# Designing a nanobody against a RelE/ParE family toxin

The target is a bacterial type II toxin-antitoxin system toxin of the RelE/ParE family.

Target sequence: MTGKKKAGRSLDILWSDRAKDDLAAIGDYIAADNPRAAMQWVDKLISDIERAAAMPLAGRIVPEYADRRDIREVFRRTYRIVYRVRDEAIEVLTIFEGHRVFPEEAIDREK

Starting nanobody, numbered sequentially along the chain: QVQLQESGGGLVQAGGSLRLSCAAAGRTSSIVSMGWFRQAPGKEREFVGTMYLATDIIYYADSVKGRFIISRDNAKNTVYLQMNSLKPEDTAVYYCAALVWIKSAGEREEYWGQGTQVTVSS

Predicted complex (target, then binder):
């Protein structure tokens, strides 16, 4: 018998075109060497996003945009998964390795 | 609740082609991936390929890569397996499987179809 169910309902998940391309590129890079490992990695990243939708404010405020409390991130090893919290959804903005420069074009400042 | 219905199986000669379909019904907006597994007589069920629906990313088992093609029809919540250059070794019951994110529970659940027989004769 498990304990109490998780609090509240999860938010919907929206994917920006950039985030879709980022995930595909990560998968393609790994698959060149090991397709099964690529699938497992892609699945784990999607699972992390699902958990973020369940607890949107548990993600860290992105240090590059500290004044934007709606821009959050979660991590898997060296990957940063950046999302925006909206009323009924999280919007996945980008997924990238954390040693790289933050892809500022992924953030909806200009729009 | 998601229900999966496979179709398209049958008997085909080696070198031939078949297209399997898997129609999903029910609460289909929460499907994370849809894919295919197969089980030959006396063998364990093995992975064939899967598609992640939010991103259209597809992965295949090595044994079928280049011969099998997964695609989908978003309007009908249907995933296809186009099987080309079929070999007797491809003879199996083919199962559709879906991985569903259950928002209210914060967990994934697996759903399986009943399977469809594919027989490849020499």
């Amino acid at each position: 018998m498990t304990g109490k169910k998780k609090a509240g309902r999860s938010l919907d998940i929206l994917w920006s075109d950039r985030a879709k391309d980022d995930l595909a590129a990560i998968g393609d890079y790994i698959a060149a060497d090991n397709p099964r490992a690529a699938m497992q990695w892609v699945d784990k990243l999607i699972s992390d996003i699902e958990r973020a939708a369940a607890m949107p404010l548990a993600g860290r405020i992105v240090p590059e945009y500290a004044d934007r409390r709606d821009i959050r991130e979660v991590f898997r090893r060296t990957y940063r998964i950046v999302y925006r919290v909206r009323d009924e959804a999280i919007e996945v903005l980008t997924i990238f390795e954390g040693h790289r420069v933050f892809p500022e074009e992924a953030i909806d400042r200009e729009k | 609740q998601v229900q999966l219905q496979e179709s398209g199986g049958g008997l085909v000669q080696a070198g031939g082609s078949l297209r399997l379909s898997c129609a999903a019904a029910g609460r289909t907006s929460s499907i994370v991936s849809m894919g295919w597994f197969r089980q030959a007589p006396g063998k364990e069920r093995e992975f064939v390929g899967t598609m992640y629906l939010a991103t259209d990313i597809i992965y295949y088992a090595d044994s079928v890569k280049g011969r099998f093609i997964i695609s989908r029809d978003n309007a009908k919540n249907t995933v296809y397996l186009q099987m080309n250059s079929l070999k007797p070794e491809d003879t199996a019951v083919y199962y559709c499987a879906a991985l569903v994110w259950i928002k209210s529970a914060g967990e994934r659940e697996e759903y399986w179809g009943q399977g469809t027989q594919v027989t490849v004769s020499s």

Every structure and effect here comes from a computational prediction, and none has been confirmed by experiment.

## Round 1: p.Glu107Lys

We begin in the binder's CDR3 with p.Glu107Lys, and predicted affinity decreases sharply. Glu107 has no steady contact with the target, yet with lysine there the complex can no longer be modelled with confidence. The charge reversal may disturb the loop or its electrostatic surroundings, but the contacts offer no explanation. The starting design remains the incumbent, our best so far.

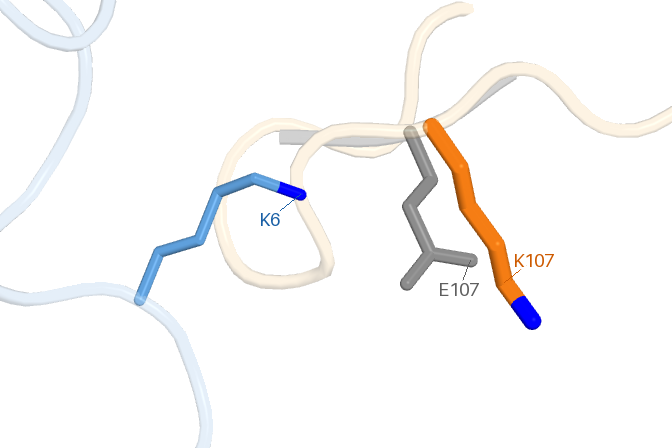
Here p.Glu107Lys is laid onto the earlier pose near target Lys6, with the old side chain gray, the new one orange and target residues blue. Only one of the repeated predictions is pictured each time, with dashes for its possible hydrogen bonds; only those that persist from model to model count as bonds in the text.

## Round 2: p.Thr55Val

In CDR2, p.Thr55Val brings a large increase in predicted affinity. Threonine rests against the target's Trp15 and Lys20, and valine keeps both while reaching Leu23. Swapping a hydroxyl for a methyl preserves the branched shape and probably suits this greasy patch better. In CDR3, binder Trp101 also gains target Ser10 and Ile13, and binder Lys103 gains Leu11. This variant becomes the incumbent.

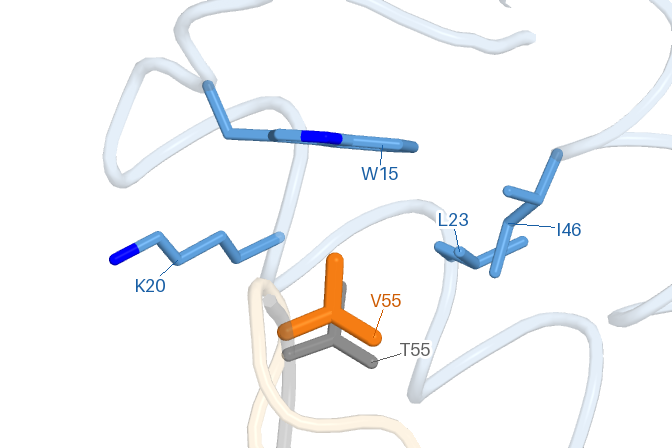
The p.Thr55Val edit is shown with target Trp15, Lys20, Leu23 and Ile46.

## Round 3: p.Tyr59Gln

With p.Tyr59Gln, also in CDR2, predicted affinity decreases steeply. The tyrosine lies against Ala38, Met39 and Val42, a nonpolar stretch of target helix. The glutamine variant yields no reliable pose, so we cannot read its contacts. A slim, polar side chain is presumably a poor substitute for the broad ring. We keep Tyr59.

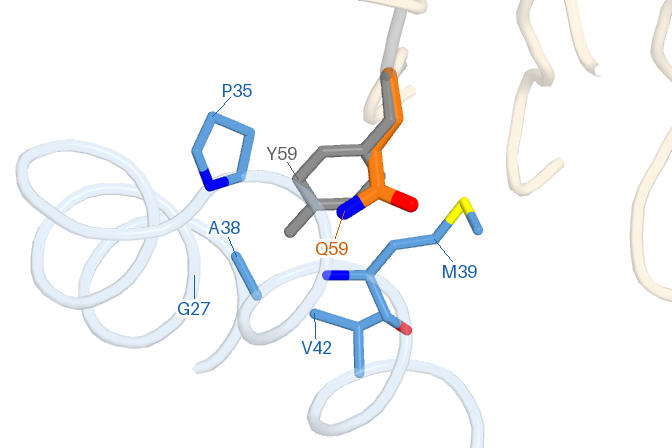
Laid onto the earlier pose, p.Tyr59Gln appears with target Gly27, Pro35, Ala38, Met39 and Val42.

## Round 4: p.Ser104Phe

Back in CDR3, p.Ser104Phe leaves predicted affinity about the same. Serine grazes the target's Gly8, and phenylalanine merely brushes Ala7, Gly8 and Arg9, while binder Lys103 loses target Leu11. The ring seems to find nowhere to bury itself, and the incumbent stands.

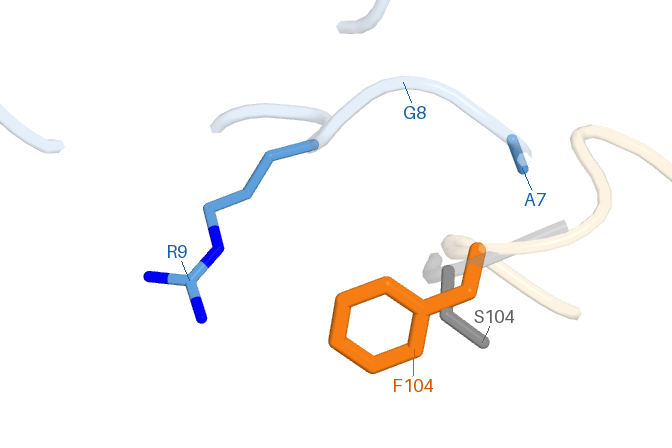
This view shows p.Ser104Phe beside target Ala7, Gly8 and Arg9.

## Round 5: p.Arg108Leu

Predicted affinity increases with p.Arg108Leu in CDR3. Arginine forms salt bridges with the target's Asp43 and Glu50 and leans on Ser47, whereas leucine simply sits against Asp43.

Why would giving up salt bridges help? Perhaps they barely repay the cost of desolvating and ordering a long side chain, and leucine lets the interface settle differently. Binder Val32 now meets target Ile46, and framework Phe47 meets Arg36. Binder Tyr52 trades its packing with Met39 for a hydrogen bond to that residue's backbone, while Trp101 leaves target Ser10 and Ile13. We carry Leu108 forward.

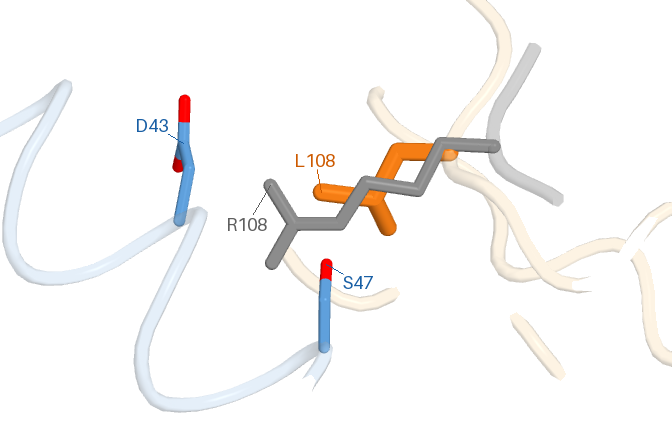
The old binder is laid onto the new pose to show p.Arg108Leu with target Asp43 and Ser47.

## Round 6: p.Leu99Lys

The next CDR3 edit is p.Leu99Lys, and predicted affinity increases. Leucine only skims the target's Asp43, while lysine lies against it and forms a salt bridge. Binder Tyr52 also recovers its packing with Met39. The lysine plausibly supplies the charged partner Asp43 has lacked since Arg108 was replaced. Lys99 joins the incumbent.

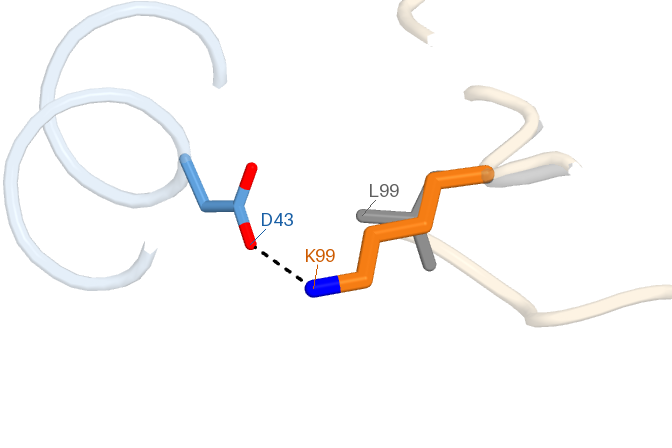
The p.Leu99Lys edit is drawn with target Asp43.

## Round 7: p.Ile57Leu

In CDR2, p.Ile57Leu makes no appreciable difference to predicted affinity. Both isomers touch Leu23 and Ala24 on a target helix, so this nonpolar surface appears indifferent to where the side chain branches. Ile57 stays.

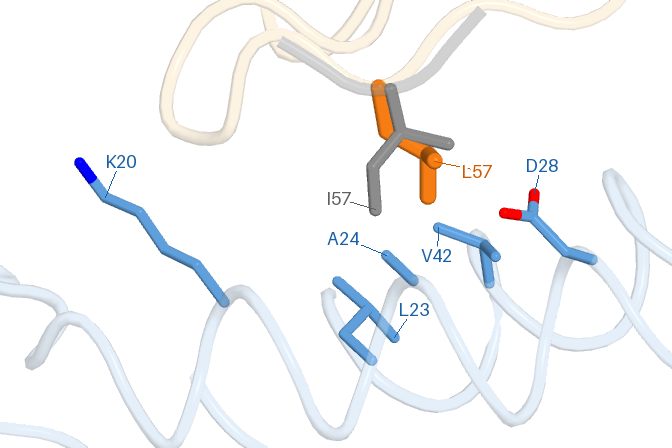
Target Lys20, Leu23, Ala24, Asp28 and Val42 are shown around p.Ile57Leu.

## Round 8: p.Ile57Val

At the same position, p.Ile57Val leaves predicted affinity essentially unchanged. The shorter valine keeps the target's Ala24 but no longer reaches Leu23. Together with leucine, this suggests that several aliphatic shapes serve equally well here. The incumbent keeps isoleucine.

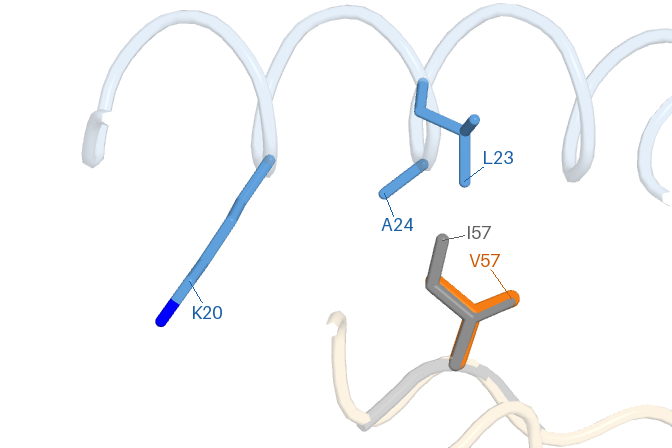
Here p.Ile57Val appears with target Lys20, Leu23 and Ala24.

## Round 9: p.Trp101Asp

A large decrease in predicted affinity follows p.Trp101Asp in CDR3. In the incumbent, tryptophan spreads across the target's Ser47, Glu50 and Arg51. Aspartate retains only Glu50, which puts negative charge beside negative charge. Repulsion and the loss of the ring may both contribute, and this edit cannot separate them. We retain Trp101.

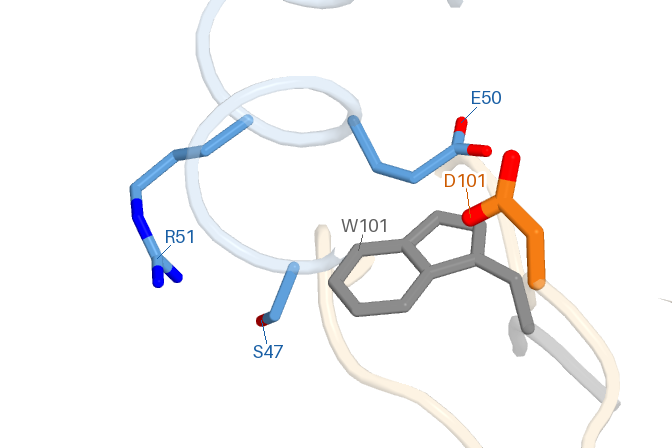
The p.Trp101Asp edit is shown facing target Ser47, Glu50 and Arg51.

## Round 10: p.Thr50Trp

Predicted affinity holds roughly steady with p.Thr50Trp in CDR2. Either side chain meets the target's Met39. With tryptophan, binder Phe47 gains target Pro35, but Tyr52, Tyr59 and Lys99 lose their packing with Met39, Val42 and Asp43, respectively. The added bulk seems to reshuffle contacts without net benefit, and Thr50 remains.

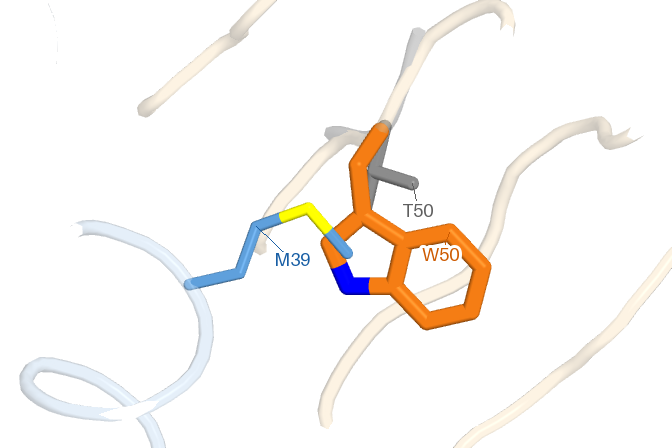
This close-up shows p.Thr50Trp with target Met39.

## Round 11: p.Ser33Arg

Moving to CDR1, p.Ser33Arg leaves predicted affinity much as it was. Serine has no lasting target contact, and arginine makes a salt bridge with Asp43. However, binder Lys99 loses both its bridge and its packing with that same aspartate, and Tyr52 loses its packing with Met39. One cation apparently just replaces another. The incumbent is unchanged.

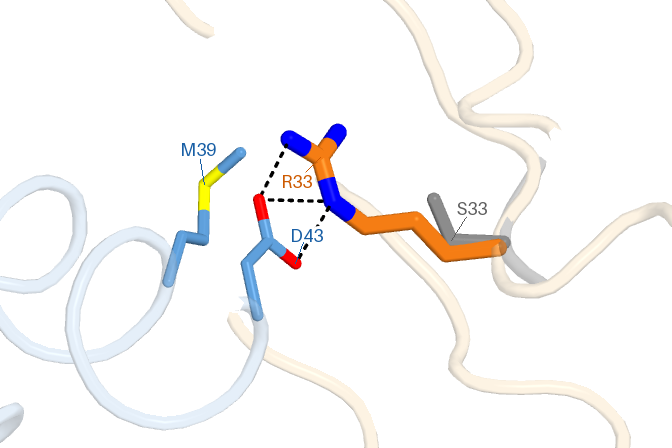
The p.Ser33Arg edit is drawn beside target Met39 and Asp43.

## Round 12: p.Lys103Pro

For p.Lys103Pro in CDR3, predicted affinity neither increases nor decreases appreciably. Lysine touches Ser10 in a target loop, and proline has no consistent partner. That peripheral contact probably contributes little. With nothing gained, we keep Lys103.

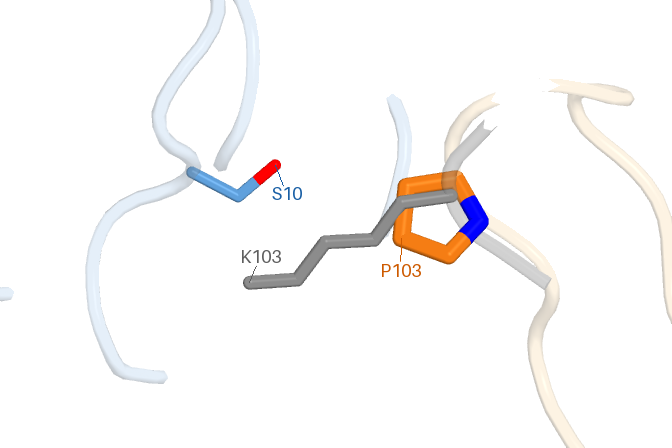
Here p.Lys103Pro is shown with target Ser10.

## Round 13: p.Gly106Tyr

Further along CDR3, p.Gly106Tyr has no clear effect on predicted affinity. Glycine hydrogen-bonds to the target's Arg51 through its backbone, and tyrosine does the same. A main-chain bond can survive a change of side chain, and the ring adds no steady contact. Gly106 stays.

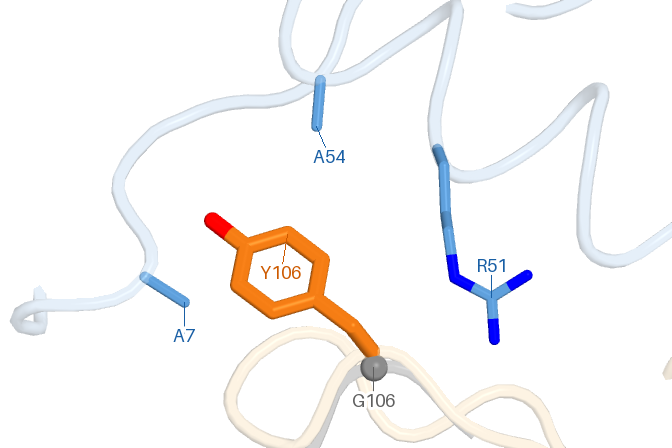
Target Ala7, Arg51 and Ala54 accompany p.Gly106Tyr in this view.

## Round 14: p.Tyr52Leu

With p.Tyr52Leu in CDR2, predicted affinity decreases greatly. Tyrosine nestles against the target's Met39, Val42, Asp43 and Ile46, and hydrogen-bonds to Asp43 and the Met39 backbone. Leucine touches only Leu23 and Val42 and makes neither bond.

The neighbours shift too. Binder Phe47 moves from target Arg36 to Pro35, Val55 loses Leu23, and Tyr59 loses Ala31 while gaining a hydrogen bond to the Leu23 backbone. This site seems to need more than hydrophobicity, probably a ring with a polar tip. We keep Tyr52.

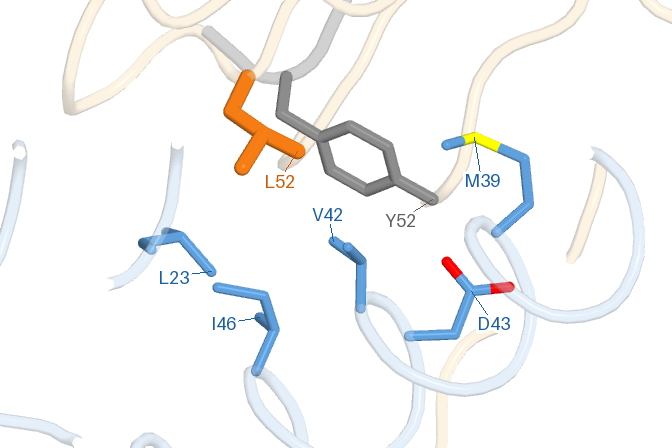
The p.Tyr52Leu edit is shown among target Leu23, Met39, Val42, Asp43 and Ile46.

## Round 15: p.Leu108Pro

Returning to CDR3, p.Leu108Pro decreases predicted affinity. Leucine rests on the target's Asp43, whereas proline only glances off Ser47. Proline may reach too little or constrain the loop unhelpfully, so removing arginine's charge is probably not the whole reason leucine helps. The incumbent retains Leu108.

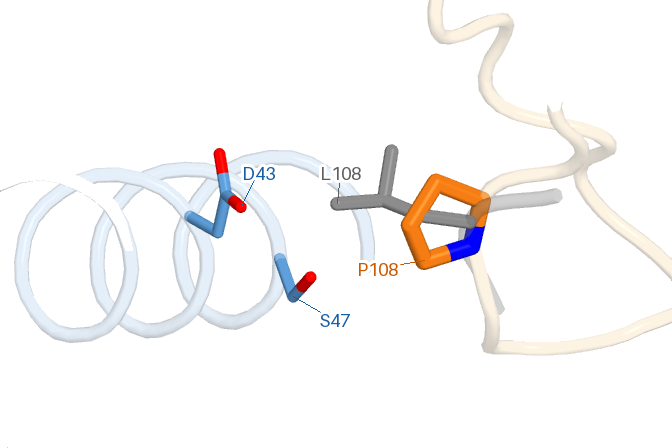
This view shows p.Leu108Pro with target Asp43 and Ser47.

## Round 16: p.Trp101Tyr

Also in CDR3, p.Trp101Tyr keeps predicted affinity about level. Tyrosine preserves tryptophan's contacts with the target's Ser47 and Glu50, though it gives up Arg51. Set beside the aspartate result, this suggests that an uncharged aromatic face matters more than the particular ring. Trp101 stays.

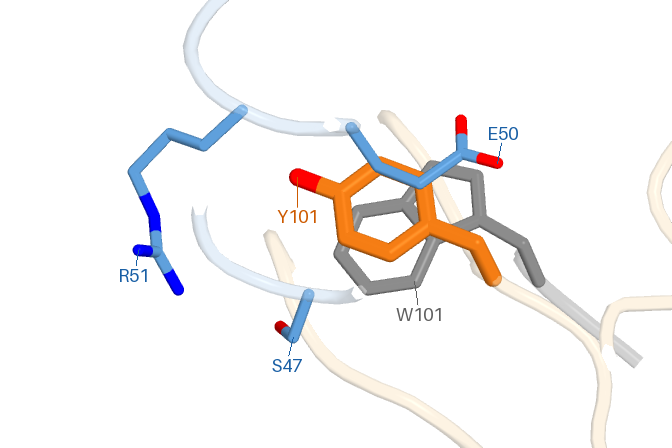
Here p.Trp101Tyr appears with target Ser47, Glu50 and Arg51.

## What this target wants from a binder

The best design overall is the incumbent from round 6, carrying p.Thr55Val, p.Arg108Leu and p.Leu99Lys. Its predicted affinity is far higher than the starting design's, and its interface is modelled with confidence.

Final sequence: QVQLQESGGGLVQAGGSLRLSCAAAGRTSSIVSMGWFRQAPGKEREFVGTMYLAVDIIYYADSVKGRFIISRDNAKNTVYLQMNSLKPEDTAVYYCAAKVWIKSAGELEEYWGQGTQVTVSS

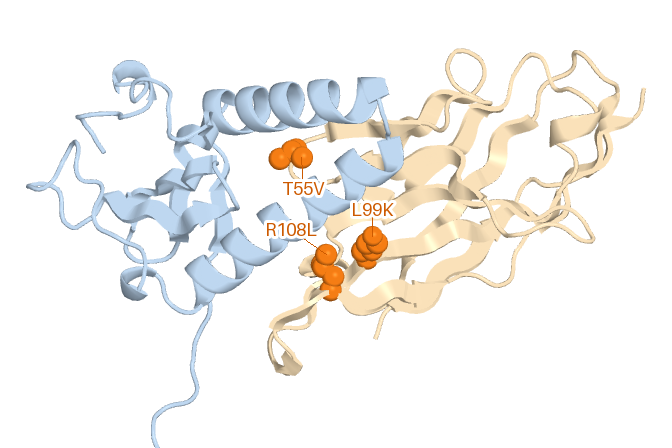
The whole final complex is shown with the target pale blue, the binder pale orange and the side chains that differ from the start as orange spheres.

The predictions favor covering the target's nonpolar helical surface with CDR2. Binder Tyr52 combines packing with hydrogen bonds around target Met39 and Asp43, and Tyr59 spans the surface from Gly27 and Ala31 to Val42. Valine is preferred over threonine at binder position 55, against target Trp15, Lys20 and Leu23, while position 57 accepts isoleucine, leucine or valine.

In CDR3, they favor lysine at 99 to pair with target Asp43, leucine at 108 over arginine or proline, and tryptophan or tyrosine at 101 against target Ser47 and Glu50.

They give no reward for extra bulk at binder positions 50, 104 or 106, or for a competing cation at 33. Above all, the predictions argue against trading Tyr52 or Tyr59 for the smaller side chains tried, placing an acid at 101 beside target Glu50, or reversing the charge of binder Glu107, even though it makes no steady contact.